The binder covers a surface built mostly from target helices, with a loop at one edge. It is greasy along its middle and ringed by positive charge, so a good partner must bury hydrophobic side chains there and meet the charges with acids. The target is a LuxR family transcriptional regulator from Cohnella; such proteins typically bind DNA through a helix-turn-helix domain.

Target sequence: MDTRITTPLAVKPASSAELTLEPSIYHFGVRYGMTPRERDVLRLLILYGFKNDDMAGILHIAVKTIKNHLACMMGKTRTRSSRELQALFLRFMIQQSIEKKRVSTESRPALGEWDA
Starting binder, a 65-residue minibinder: SSLDEILESLFDALKNEEKPEEPLKQVREVLISMGISEEEADEIVERFKKYIEEIMKIREKHKNQ

Predicted starting complex, target first:
């Protein structure tokens, strides 16, 4: 009898990939005032690249509702297409990485013991 | 800007299941042109590449379903 309650699917899926990206999706959404449902649409768009019909099916809502969410998200981000919205998200991730490096670098005077 | 254009092409590569090496190389070059050292640019691009690779893995798995 196999009593290994090794259910990696219950632990693994969110830990490695989605947990890495979820904070960035959340912070981007908060920065632009997105609602929780708009962040659901954002998550599907970023992670899966689904078309509007696919997202509507997954979220069990009408395609018109998806288009309305996207229009509101574009208004909040001042973007003019979902492609531009997605590029803005990628730029946001790069800018966050740059800001982290600059803060870390500036708070570490060049004394030479930075990693010792 | 050129960074925005590179990022749009990166998104196109993700959509077409193409490898992202060329757009990522271009991101690196833009970071360097902004005055970021080569070592720091490599670290930033490596972190960004990991995110892109996770997205590609997720998309490929779900596209087959």
């Amino acid at each position: 009898m196999d009593t290994r309650i090794t259910t990696p699917l219950a632990v693994k899926p969110a830990s490695s990939a989605e947990l890495t990206l979820e904070p960035s999706i959340y912070h981007f959404g908060v920065r632009y005032g997105m609602t929780p449902r708009e962040r659901d649409v954002l998550r599907l768009l970023i992670l899966y690249g689904f078309k509007n019909d696919d997202m509507a099916g997954i979220l069990h809502i009408a395609v018109k509702t998806i288009k309305n969410h996207l229009a509101c998200m574009m208004g909040k981000t001042r973007t003019r297409s979902s492609r531009e919205l997605q590029a803005l998200f990628l730029r946001f991730m790069i800018q966050q990485s740059i800001e982290k490096k600059r803060v870390s670098t500036e708070s570490r005077p060049a004394l030479g013991e930075w990693d010792a | 800007s050129s960074l925005d254009e590179i990022l749009e092409s990166l998104f196109d590569a993700l959509k077409n299941e193409e490898k992202p090496e060329e757009p990522l190389k271009q991101v690196r070059e833009v970071l360097i042109s902004m005055g970021i050292s080569e070592e720091e640019a490599d670290e930033i691009v490596e972190r960004f590449k990991k995110y892109i690779e996770e997205i590609m893995k997720i998309r490929e798995k779900h596209k087959n379903q």

In the starting model, binder helix 1 lies along target residues R83 to I94. L7 and L10 cover L90, F11 reaches R83 and Q86, and D4 and D12 form salt bridges with R91 and R83. Binder helix 3 crosses the rest: E43 pairs with K101, I44 sits on S97 and I98, F48 on L90, M93 and I94, Y51 on T20, L21 and M93, and I58, R59 and H62 gather around Y48. Every structure and ranking here is a prediction model's opinion of the interface; nothing has been measured in a laboratory.

## Step 1: L3M + E8D + E54K + R59K

Four mutations arrive together on the starting design. In the binder, L3 only grazes target R91, E8 lies against R83, and E54 against A17. R59 hydrogen-bonds to the backbone of L45 and I46 and covers Y48. The variant ranks far worse, so the starting design remains the best design so far. The model finds no placement it trusts, leaving no new contacts to read. D8 is a shorter acid and may meet R83 less well, but the four effects cannot be separated.

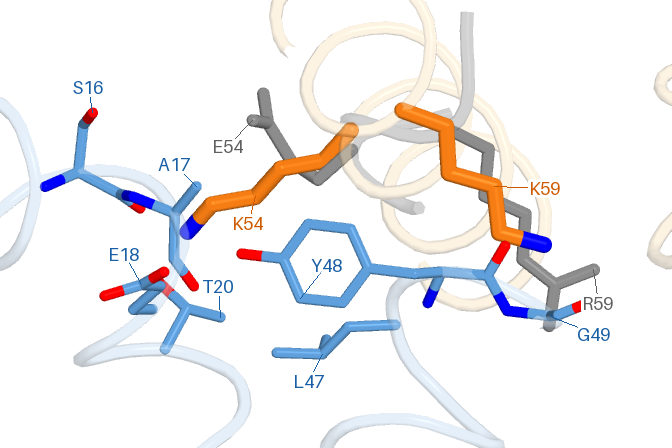
Close-up of R59K + E54K, with the old side chains gray, the new ones orange and target residues including A17, L47 and Y48 blue, the variant laid onto the earlier pose. In every panel, a dashed line is a polar contact in that particular model; the text counts only contacts that most of the models share.

## Step 2: R59H

This step changes one residue. R59 bonds to the backbone of target L45 and I46 while resting on Y48. With histidine there, the predicted effect is negative, and the starting design still leads. H59 now bonds to the backbone of Y48 but no longer covers that residue's side chain, which is probably part of the loss. Elsewhere, binder F11 trades R83 for L90.

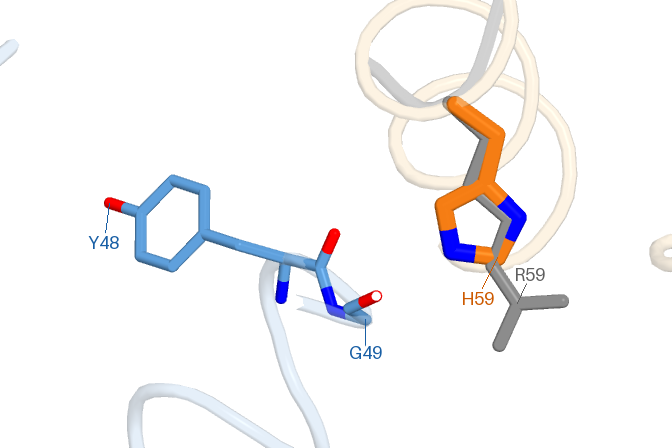
Close-up of R59H beside target residues Y48 and G49, with the old binder laid onto the new pose.

## Step 3: L3M + L10K + E40L + Y51F

L3 again grazes R91. L10 covers target L90, E40 lies along K101, and Y51 touches T20, L21 and M93. Together these mutations are predicted to impair binding severely, and the best design so far is unchanged. No reliable pose emerges. One plausible contributor is L10K, which puts a charge where a greasy side chain had met L90, though the other mutations may matter as much.

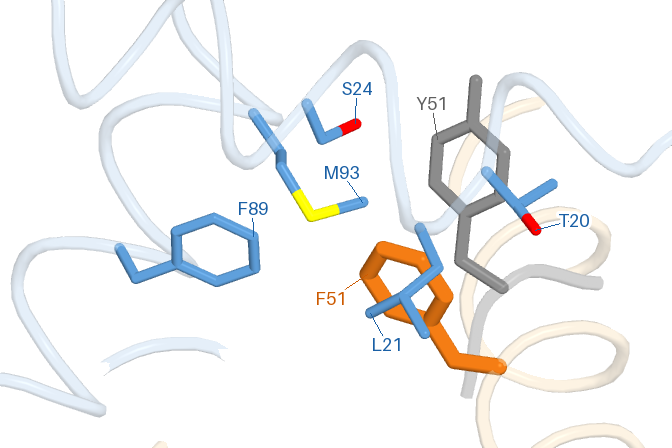
Close-up of Y51F near target residues T20, L21 and M93.

## Step 4: F48Q

Another single mutation, this time in the middle of helix 3, where F48 spreads over target L90, M93 and I94. The glutamine variant outperforms its parent in silico and becomes the best design so far. Q48 itself touches only I94. Around it, F11 moves from R83 to L90, and I44 now reaches I94. The contacts do not really explain the gain: a large aromatic surface has been given up for a smaller, polar side chain.

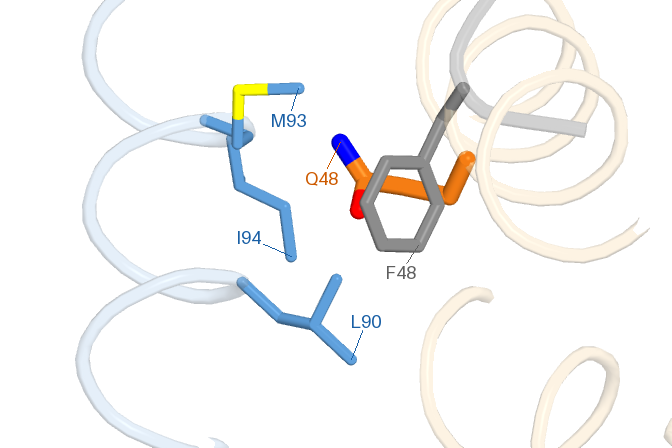
Close-up of F48Q against target residues L90, M93 and I94.

## Step 5: Q48Y + R59Y + H62F

Three aromatic residues enter helix 3. Q48 rests on target I94, R59 bonds to the backbone of I46 and L47 and covers Y48, and H62 touches Y48 and F50. The variant ranks far lower, and the Q48 design is kept. The model offers no dependable pose. Y48 in the binder restores a bulky ring at the position where F48 ranked below glutamine, which may contribute, but the other two changes are not ruled out.

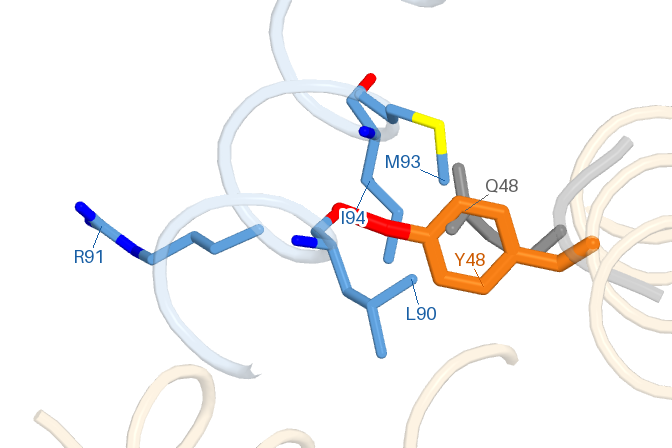
Close-up of Q48Y near target residues L90, R91, M93 and I94.

## Step 6: E17K + H62Y + K63H

E17, in a binder loop, and K63, near the end of helix 3, have no steady contact with the target. H62 lies on target Y48 and F50. This combination is predicted to improve binding and is carried forward as the best design so far. K17 still touches nothing, and Y62 keeps the contacts of H62. H63 is the newcomer: it bonds to the backbone of Y48 and rests on F50, where its aromatic ring plausibly suits the phenylalanine. R59 also gains G49. The trio was not split, so credit stays shared.

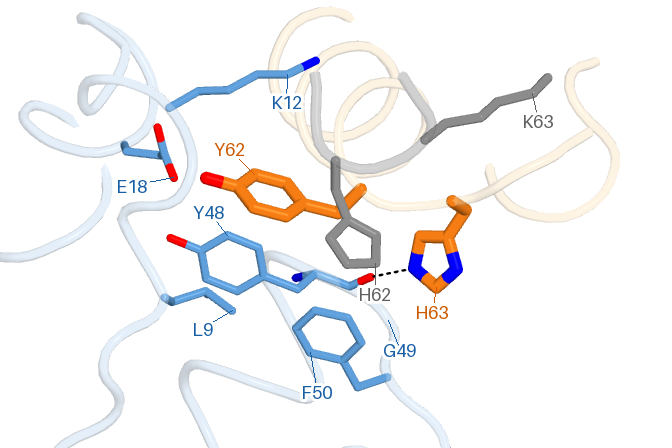
Close-up of H62Y + K63H around target residues E18, Y48, G49 and F50.

## Step 7: L3M + E8L + R59Q

L3 barely meets R91. E8 has a salt bridge with target R83 and touches A87, but also lies close to the like-charged E84. R59 bonds to Q86 and to the backbone of L45 and I46, and covers Y48 and G49. The new variant ranks better, and it replaces its parent as the best design so far. M3 reaches W114, L8 covers R83, Q86 and A87, and Q59 keeps Y48 and G49 while bonding to the backbone of I46 and L47. Q48 gains a bond to the backbone of L90. Removing the negative charge beside E84 is a likely help, though no single mutation is isolated.

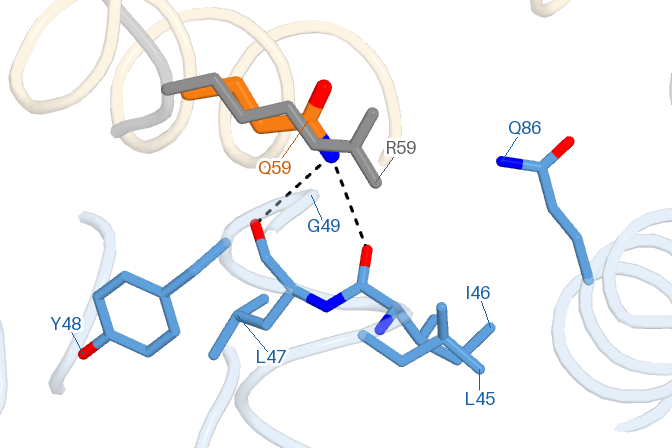
Close-up of R59Q near target residues I46, L47, Y48, G49 and Q86.

## Step 8: E40D + I44F + Y51K

E40 pairs with target R102 and lies along K101, I44 sits on S97 and I98, and Y51 on L21 and M93. Changed together, they make a variant that underperforms by a wide margin in silico, so the step 7 design stays in front. With no trustworthy pose, the contacts cannot say which mutation does the damage.

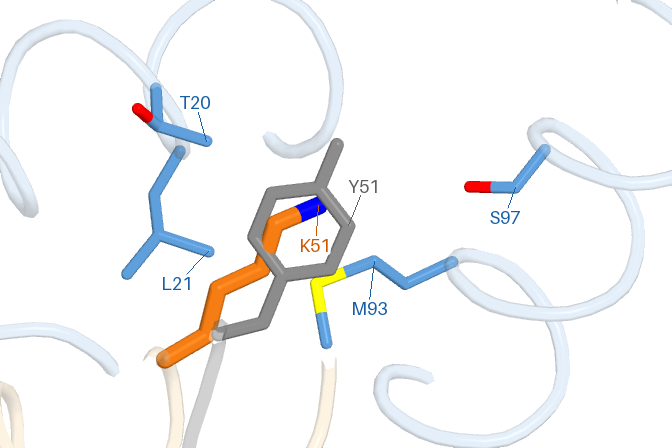
Close-up of Y51K near target residues T20, L21, M93 and S97.

## Step 9: L7M + F11L + Q48V

L7 covers target L90, R91 and I94; F11 covers Q86 and L90; Q48 rests on I94 and bonds to the backbone of L90. The predicted effect is strongly negative, and the best design so far does not change. Curiously, M7 and L11 touch more of the target than before, both adding A87. V48 keeps I94 but cannot hydrogen-bond through its side chain, a probable cost. H63 also loses its bond to the backbone of Y48.

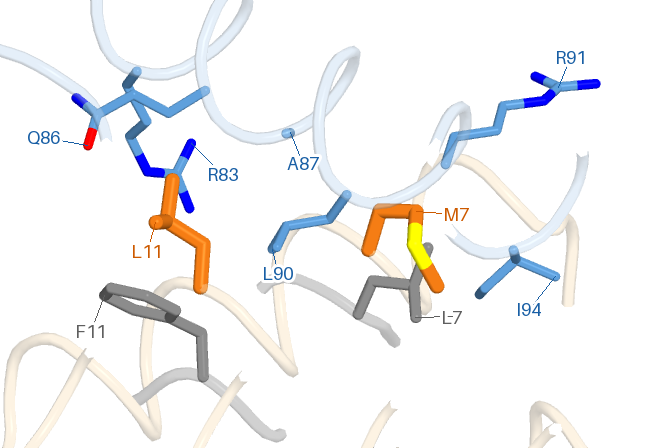
Close-up of L7M + F11L over target residues R83, Q86, A87, L90, R91 and I94.

## Step 10: L8E + F11L + D12M + I44L

L8 covers target R83, Q86 and A87, F11 covers Q86 and L90, D12 forms a salt bridge with R83, and I44 sits on S97 and I98. This variant ranks much worse, leaving the step 7 design in place. L11 and L44 keep their neighbors, with L11 adding A87. The likelier trouble is charge: E8 is back beside E84, while M12 still touches R83 but cannot pair with it.

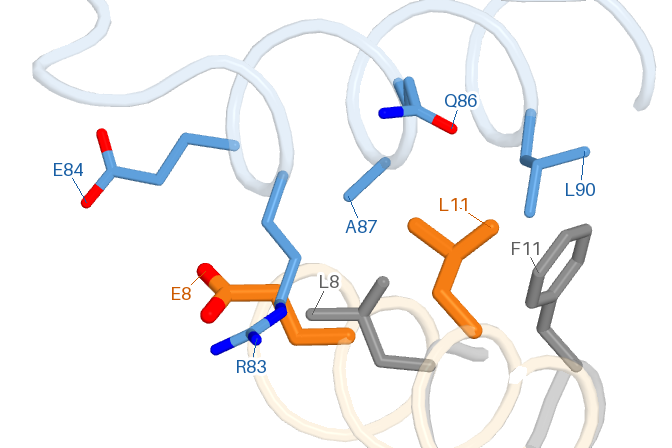
Close-up of L8E + F11L near target residues R83, E84, Q86, A87 and L90.

## Step 11: L8F + E43D + K57F

L8 has the same three neighbors, E43 holds K101 in a salt bridge, and K57 just brushes A17. The mutations are predicted to impair binding badly, and the parent is retained. D43 preserves the salt bridge, F57 merely skims S15, and F8 loses Q86. The larger ring may fit less well at position 8, but the contacts look too similar to account for so large a drop.

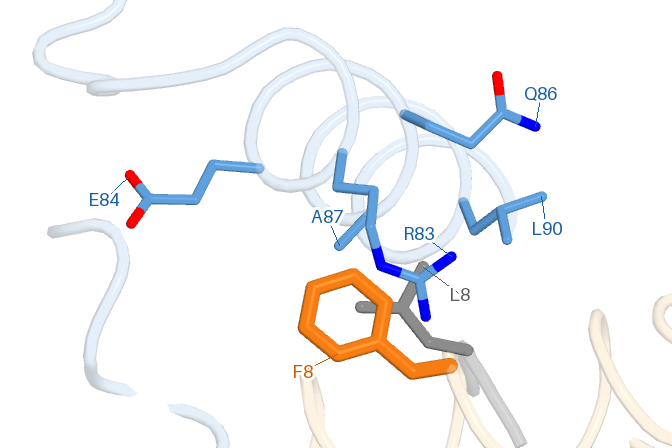
Close-up of L8F near target residues R83, E84, Q86, A87 and L90.

## Step 12: L24M + Y51K + E54M + M56V

L24 and M56 make no steady contact with the target. Y51 lies on L21 and M93, and E54 on A17 and L21. The combined variant ranks higher and becomes the best design so far. K51 keeps both neighbors of Y51, and M54 adds T20 to those of E54. An uncharged, flexible methionine plausibly suits this greasy patch better than glutamate, though the gain belongs to the set.

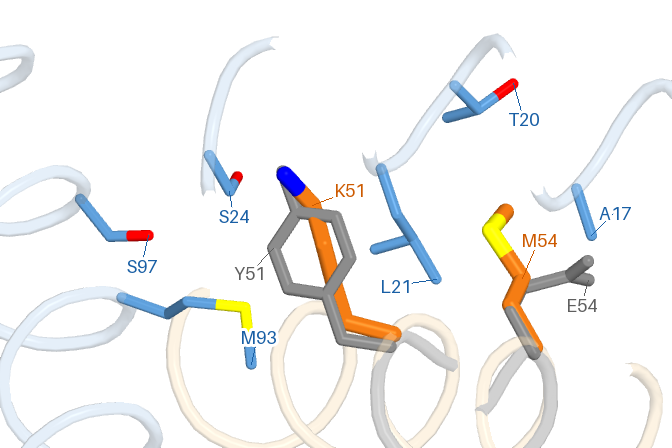
Close-up of Y51K + E54M near target residues A17, T20, L21 and M93.

## Step 13: L7P + K51G + I58T + Q59F

L7 covers target L90, R91 and I94, K51 lies on L21 and M93, and I58 on A17, E18 and Y48. Q59 bonds to the backbone of I46 and rests on Y48 and G49. The result is far lower in the ranking, and the step 12 design holds its place. The model commits to no pose. Proline and glycine both tend to disturb helices, a likely part of the problem.

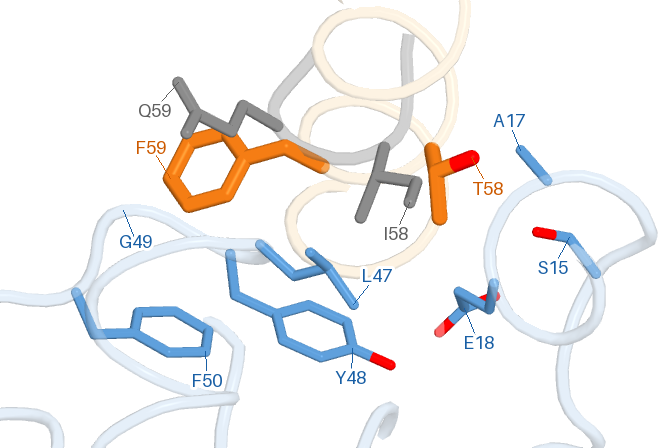
Close-up of Q59F + I58T near target residues A17, E18, Y48 and G49, with the variant laid onto the earlier pose.

## Step 14: M3A + R47K + Q59M

M3 grazes R91, R47 sits near the like-charged K101, and Q59 has the contacts just described. The predicted effect is close to neutral, so the parent is kept. A3 now meets E113 and W114, and K47 brushes S97. M59 gives up the hydrogen bond but covers L47, Y48 and G49, and this greasy contact may make up for the lost bond.

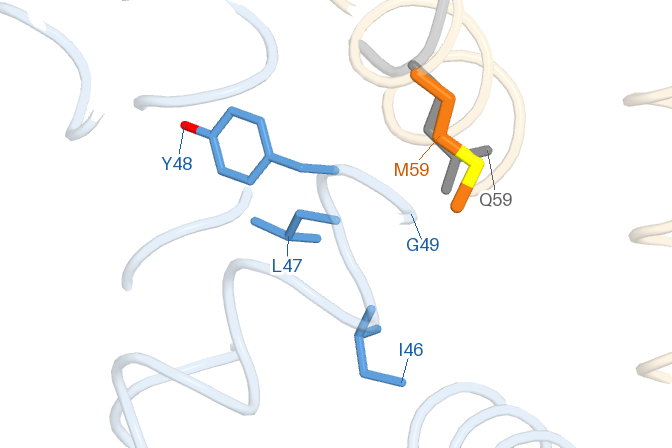
Close-up of Q59M near target residues I46, L47, Y48 and G49.

## Step 15: L8G + E40A + R47Y + I52V

L8 covers R83, Q86 and A87; E40 skims K101; R47 sits near that same lysine; I52 touches L90. The variant ranks far worse, and the step 12 design is still the one to beat. No pose is convincing. Glycine removes the whole side chain at position 8, a plausible loss, but three other changes came with it.

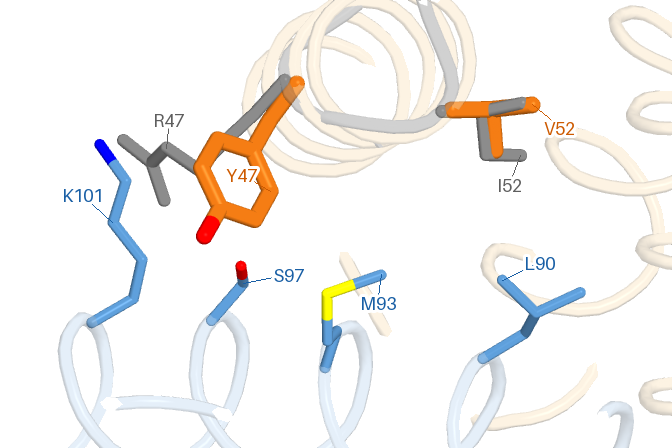
Close-up of R47Y + I52V near target residues L90, M93, S97 and K101, with the variant laid onto the earlier pose.

## Step 16: D4E + F11Y + M54A

D4 forms a salt bridge with target R91 and touches A87, F11 covers Q86, and M54 lies on A17, T20 and L21. The variant ranks about level with its parent, which is retained. E4 keeps the salt bridge, and Y11 adds a hydrogen bond to Q86. A54, much smaller, hardly meets A17 and L21. The preserved charge and ring may offset that loss.

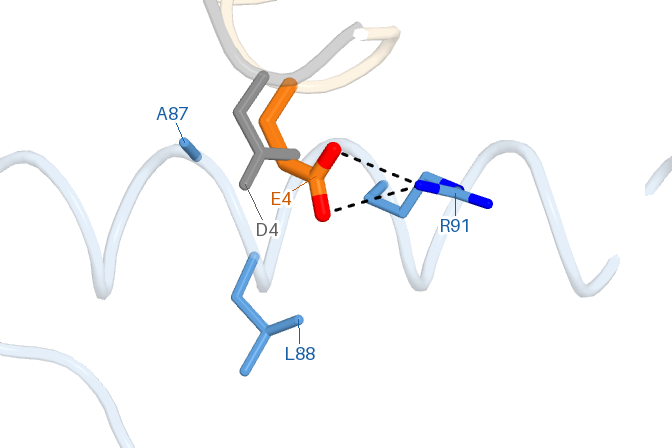
Close-up of D4E near target residues A87, L88 and R91.

## The best design overall

The step 12 variant finishes as the overall best, ranked far better than the starting design, with a confidently predicted interface.

Best binder sequence: SSMDEILLSLFDALKNKEKPEEPMKQVREVLISMGISEEEADEIVERQKKKIEMIVKIQEKYHNQ

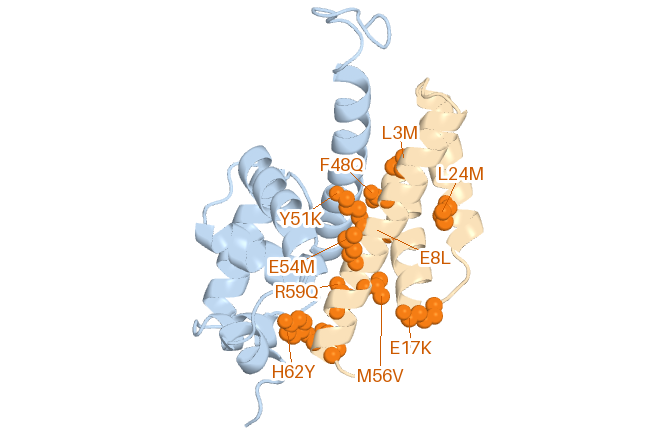
The whole complex, target pale blue and binder pale orange, with the side chains that differ from the start shown as orange spheres.

## What this target wants from a binder

The predictions favor a greasy helix 1 face with acids beside it. L7 covers L90, R91 and I94, and leucine at position 8 covers R83, Q86 and A87; aspartate, glutamate, phenylalanine and glycine at position 8 all appeared in poorly ranked sets. Position 11 seems to want an aromatic: tyrosine held level, while leucine appeared only in losing sets. Acids at 4 and 12 answer R91 and R83, and at position 4 either acid serves.

On helix 3, E43 answers K101 and I44 covers S97 and I98. Position 48 gives the clearest lesson, since glutamine beat phenylalanine in a single change; tyrosine and valine appeared only in losing sets. Position 51 accepts lysine, and position 54 accepts methionine or perhaps alanine. At position 59, contact with Y48 matters more visibly than any one hydrogen bond: histidine alone ranked worse, while glutamine and methionine fared well in company. Y62 and H63 suit the Y48 and F50 edge.

What to avoid, with the doubt that grouped mutations leave, is a negative charge near E84, a lost partner for R83, and helix-disturbing residues in either contact helix.